User: The target is a winged helix-turn-helix transcriptional regulator from an unclassified Sphingobacterium.

Target sequence: MTKRNTAVEWKVLLIKAIAKQCPKRFGELRREMEDLAQTTLTVQLRELERDGILCRQIYAESPPRVEYKLSELGKTLLPVIERLDEWWASYQSERG

Starting binder: QEYSDEEEARVEEEIEDLADELLAWAEKTFGKVGTGSRGSSSKVFFYRLIKDLPNLLRKKAFKALRKKQ

Here is the predicted structure of the unmutated complex.
């Protein structure tokens, strides 16, 4: 049974995916986010760009190539996300 | 149900401690809330994340706890 992630959960996953391999193409993100509808993916990416977390680059090709990378401000969120992952891992280990 | 409530209370306390840690980090990194002349989007997103942390992690932790039951 597939569970729906919240917008925050999706944003964290997207930031992690782009940090792991930067820059990242829209199609690559879509493949990695199998349970995320394309319209939701677009909304989440647009919000992250609006908030200054991601930089979107469009290359004039046929068809156009769209890439995302973390902004310098976006990179400051990586320690936060790492801390969340550490908390979760510690929680599971202590209750495992 | 009493031991479940105790475990949930401990989880809430741990989450609150984490949220306090992240808030202190944000203030060290970005300055206090409302100090920027421009609304930094990373700053806004970061503080939104801290406000959502209890629900996100609590939801995952309680789900895992209930699966063990």
């Amino acid at each position: 049974m597939t569970k729906r992630n919240t917008a925050v959960e999706w944003k964290v996953l997207l930031i992690k995916a782009i940090a792991k391999q930067c820059p990242k193409r829209f199609g690559e993100l879509r493949r990695e986010m199998e349970d995320l509808a394309q319209t939701t993916l677009t909304v989440q990416l647009r919000e992250l760009e609006r908030d200054g977390i991601l930089c979107r680059q469009i290359y004039a090709e046929s068809p156009p190539r769209v890439e995302y990378k973390l902004s310098e401000l976006g990179k400051t969120l990586l320690p936060v996300i790492e801390r969340l992952d550490e908390w979760w891992a510690s929680y599971q280990s202590e209750r495992g | 149900q009493e031991y479940s409530d105790e475990e949930e209370a401990r989880v809430e306390e741990e989450i609150e401690d984490l949220a306090d840690e992240l808030l202190a980090w944000a203030e060290k990194t970005f300055g206090k809330v409302g100090t920027g002349s421009r609304g930094s989007s990373s700053k806004v997103f970061f503080y939104r994340l801290i406000k959502d942390l209890p629900n996100l992690l609590r939801k995952k932790a309680f789900k895992a706890l209930r699966k063990k039951q």

Advisor: All structures and binding outcomes here are computed, not measured.

User: Would the binder swaps L22F and R48L damage the interface?

Advisor: Yes, predicted binding suffers badly, with no reliable pose. Beforehand, L22 in helix 1 rests against target V80 and R83, and R48 in helix 2 sits near the target's like-charged R50. Phenylalanine may crowd the first site, but neither swap is tested alone.

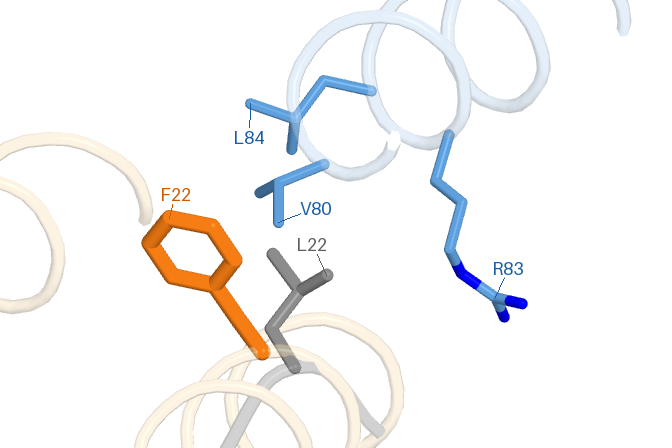
L22F beside target V80, R83 and L84, with the old side chain gray, the new orange and target residues blue. Here and below, any dashes link polar atoms that lie close in one sampled model; some don't hold up in repeat predictions, and the text doesn't count them.

User: Do F46Y and L53M, both in helix 2, make a weaker binder?

Advisor: No, a stronger one is predicted, and it becomes the best design so far. Y46 keeps phenylalanine's contact with target L77, adds L73 and hydrogen-bonds to T76. Flexible M53 reaches beyond target L84 to V12 and I81. Either could drive the gain.

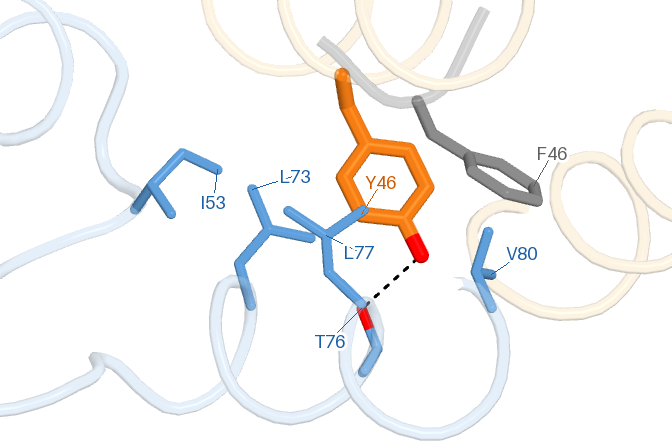
F46Y among target I53, L73, T76, L77 and V80.

User: Before I order F45W, does it hurt binding?

Advisor: No, it looks essentially neutral in the prediction, so F45 stays. The larger ring on helix 2 adds target R50 to its D51 contact, while helix 1 trades some contacts for another.

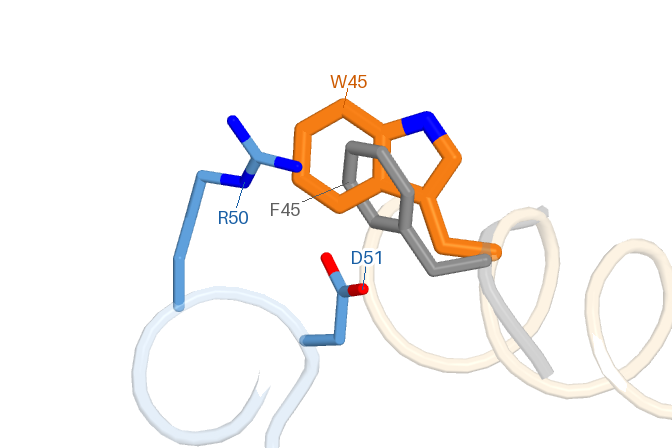
F45W near target R50 and D51.

User: How do S42I, F45A and L57T affect recognition?

Advisor: Modelled recognition suffers greatly, leaving no convincing pose. In helix 2, S42 had hydrogen-bonded to the target's D51 backbone, F45 touched D51, and L57 lay against L84 and W87. Isoleucine lacks serine's hydroxyl, but this round cannot single out a cause.

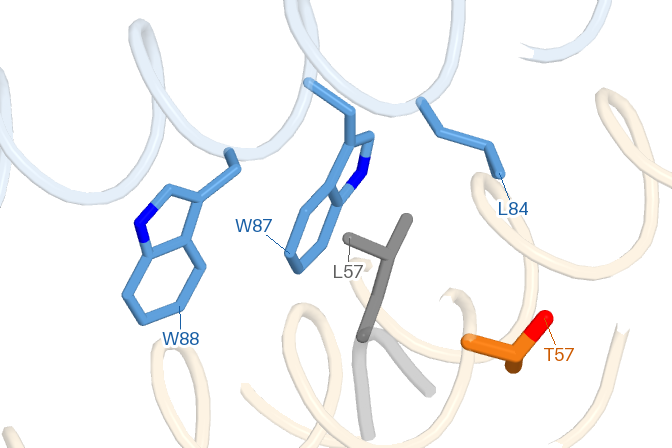
L57T laid onto the earlier pose, near target L84, W87 and W88.

User: So if I introduce L22R and L57V, does binding go down?

Advisor: Yes, predicted binding drops sharply, and the pose is uncertain. Arginine brings positive charge to a position facing target V80 and R83, while valine shortens the side chain facing L84 and W87. Either might be responsible.

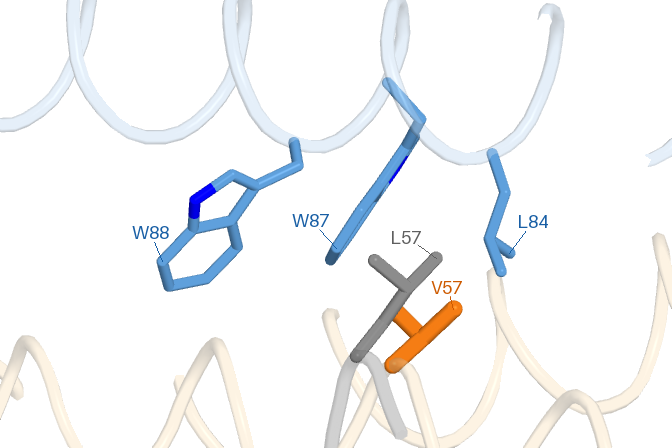
L57V near target L84, W87 and W88.

User: What would you expect from E14Q and W25Y in helix 1?

Advisor: Probably stronger binding, and this becomes the best design so far. Q14 still touches target W87, giving up a salt bridge to R95 but also escaping possible repulsion from E94. Y25 preserves tryptophan's contacts with target P79 and V80 and its hydrogen bond to the T76 backbone. Their shares of the gain are unclear.

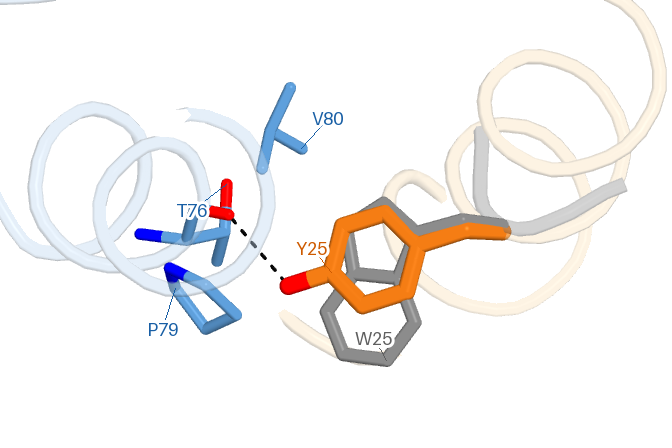
W25Y beside target T76, P79 and V80.

User: Would K68L, at the end of helix 2, damage the interface?

Advisor: No, it likely benefits binding and is carried forward. Lysine only grazes target R95, whereas leucine settles against it, plausibly because it carries no competing positive charge. Binder F45 also gains target K11, L48 and I53.

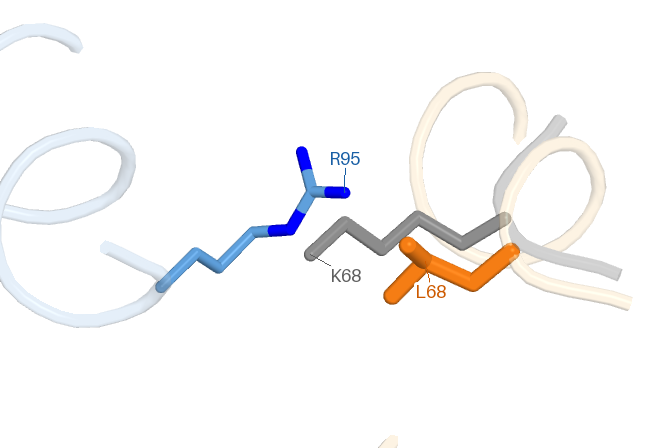
K68L next to target R95.

User: Does A61G make a weaker binder?

Advisor: Yes, a much weaker one is predicted. A61 in helix 2 nestles against target Y91. Glycine holds no lasting contact, the pose shifts, and binder K60 leaves target W88. The methyl group may matter for both fit and helix stability.

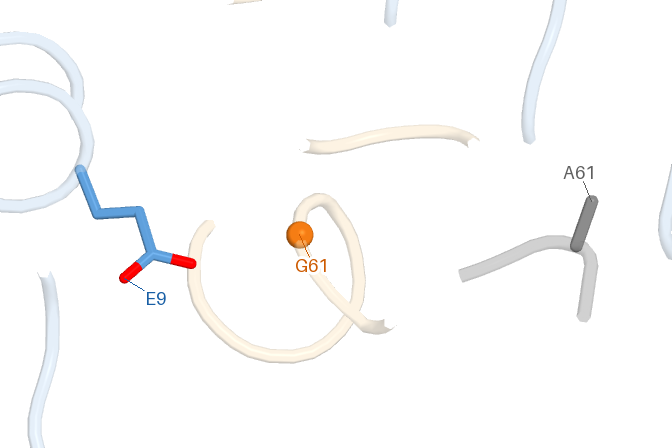
A61G near target E9, with the old binder laid onto the new pose.

User: Before I order Y46M with M53L, do they hurt binding?

Advisor: Yes, predicted binding suffers, so both are dropped. M46 adds target I53 but loses the T76 hydrogen bond, and L53 keeps only target L84, losing V12 and I81. This suggests that the hydroxyl, the reach at 53, or both are useful.

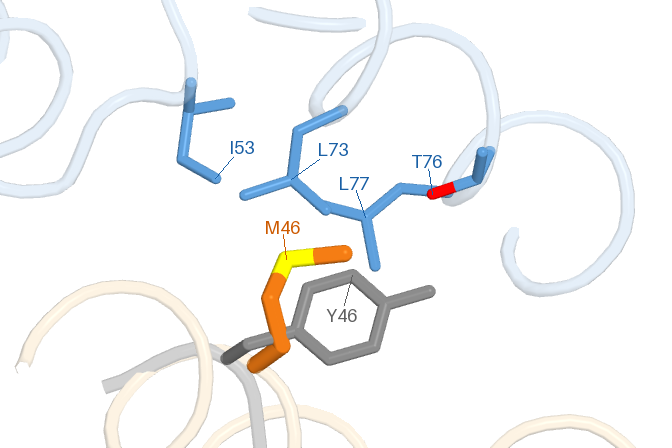
Y46M among target I53, L73, T76 and L77.

User: How do T29L and L57T affect recognition?

Advisor: Computed recognition suffers severely, without a dependable pose. T29 in helix 1 had touched target T76, and L57 had covered L84 and W87. One side chain grows while the other becomes smaller and more polar, and their effects cannot be separated here.

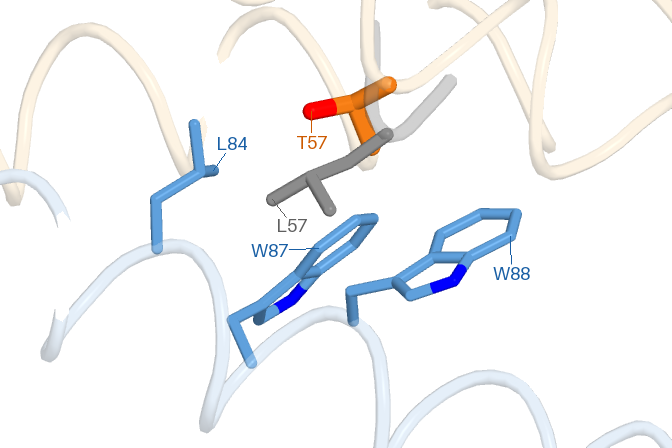
L57T beside target L84, W87 and W88.

User: If I introduce L56H, does binding go down?

Advisor: Yes, it drops steeply in the prediction, and no credible pose remains. L56 in helix 2 fits against target V8, E9 and V12. Histidine's rigid, polar ring probably suits this largely nonpolar patch poorly.

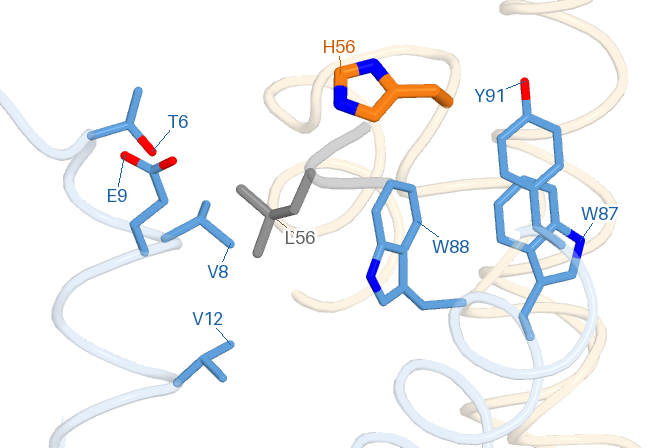
L56H laid onto the earlier pose, near target V8, E9 and V12.

User: What would you expect from R38Y, F45A and A64L?

Advisor: Probably stronger binding, making this the best design so far. In the binder's loop, R38 has no stable contact, but Y38 lies against target G52 and L73 and hydrogen-bonds to the L73 backbone. In helix 2, L64 reaches target W88 and Y91, where alanine only brushed W88 and R95. A45 loses target K11, L48 and I53, keeping D51. The new contacts may outweigh that loss, though no swap is isolated.

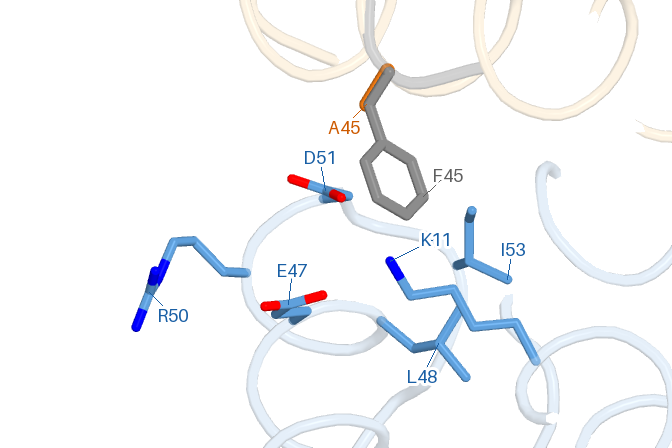
F45A near target K11, L48, D51 and I53.

User: Would I15M, S42I and L56A damage the interface?

Advisor: Yes, binding likely suffers heavily, with no trustworthy pose. Previously, I15 in helix 1 met target W87, S42 bonded to the D51 backbone, and L56 covered V8, E9 and V12. S42I again accompanies a collapse, which makes it suspect without proving it the cause.

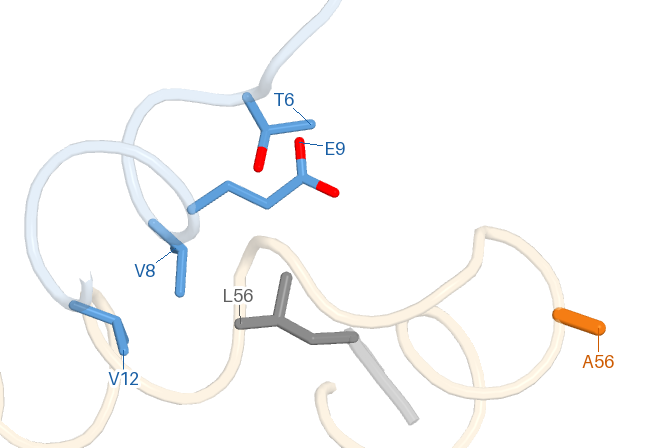
L56A laid onto the earlier pose, near target T6, V8, E9 and V12.

User: Do E7W, Y46M and K60F make a weaker binder?

Advisor: Yes, a weaker one is predicted. In helix 1, W7 forfeits glutamate's salt bridge to target R95 and finds no steady replacement. M46 again loses the target T76 hydrogen bond, while F60 in helix 2 touches W88 as lysine did. Binder Y38 also loses its hydrogen bond, so lost polar contacts may explain the decline.

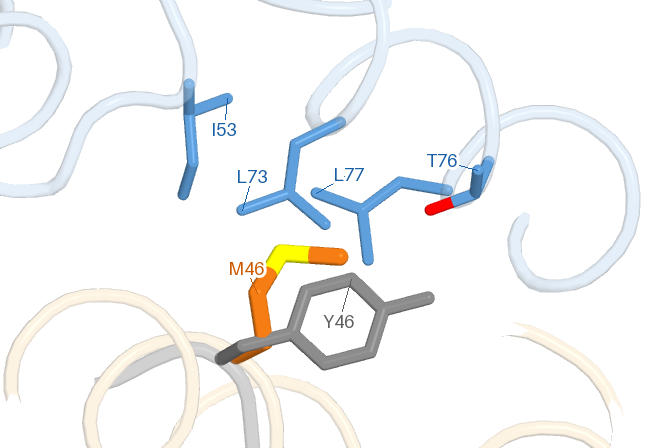
Y46M near target I53, L73, T76 and L77.

User: Before I order P54V with L56A, do they hurt binding?

Advisor: No, the prediction is essentially neutral, and neither is kept. In helix 2, position 54 only skims target L84 either way, while A56 loses V12 and scarcely reaches V8 and E9. Shrinking 56 is tolerable in this pairing, so histidine's problem was probably shape or polarity.

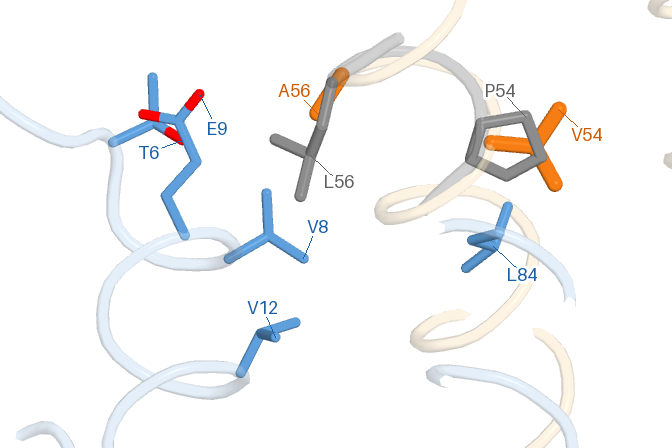
L56A and P54V with target T6, V8, E9, V12 and L84.

User: How do L18I and L57T affect recognition?

Advisor: Predicted recognition looks essentially the same, so neither is adopted. I18 in helix 1 retains target R83 and W87. T57 keeps W87 but loses L84, which binder L22 picks up. L57T is therefore tolerable here, and its earlier collapses may reflect the accompanying swaps or the earlier designs.

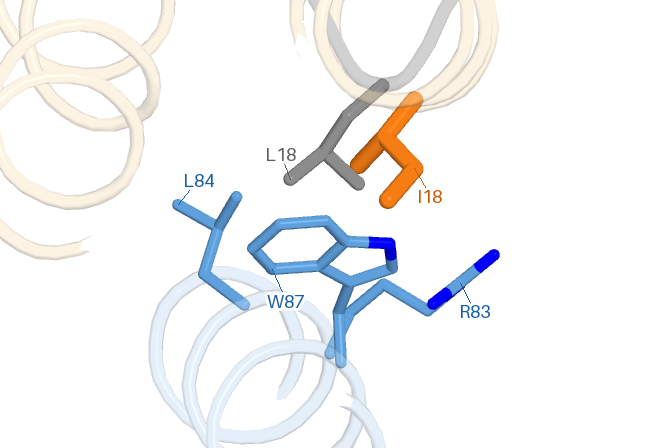
L18I beside target R83, L84 and W87.

User: Which design is best overall, and what does this target want?

Advisor: The best carries E14Q, W25Y, R38Y, F45A, F46Y, L53M, A64L and K68L. It is predicted to bind far better than the start, with a confidently modelled interface.

Final binder: QEYSDEEEARVEEQIEDLADELLAYAEKTFGKVGTGSYGSSSKVAYYRLIKDMPNLLRKKAFKLLRKLQ

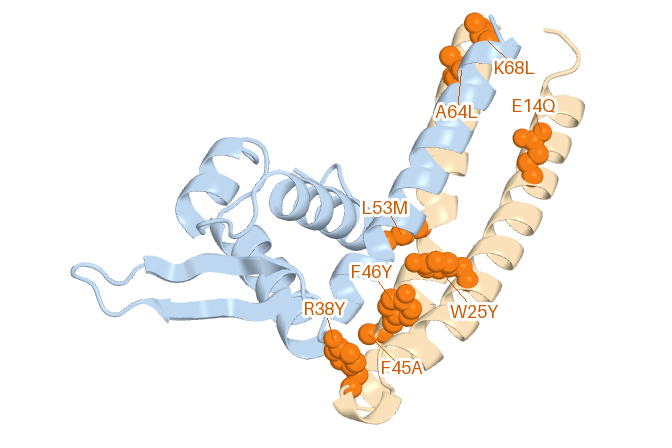
The final complex, with the target pale blue, the binder pale orange and changed side chains as orange spheres.

The predictions favor nonpolar coverage of the target's V80 to Y91 stretch by binder I15, L18, L22, M53, L57 and L64, with alanine at 61 against target Y91. They favor tyrosines at binder 25, 38 and 46, which combine packing with hydrogen bonds around target L73 and T76. Near target R95, they prefer leucine to lysine at 68, and retain E7's salt bridge. Binder 45 accepts small or large side chains, and 56 and 57 can shrink in some combinations.

They argue against glycine at 61 and histidine at 56. With less certainty, since these swaps come only in combinations, they also disfavor phenylalanine or arginine at 22, leucine at 29, isoleucine at 42 and methionine at 46.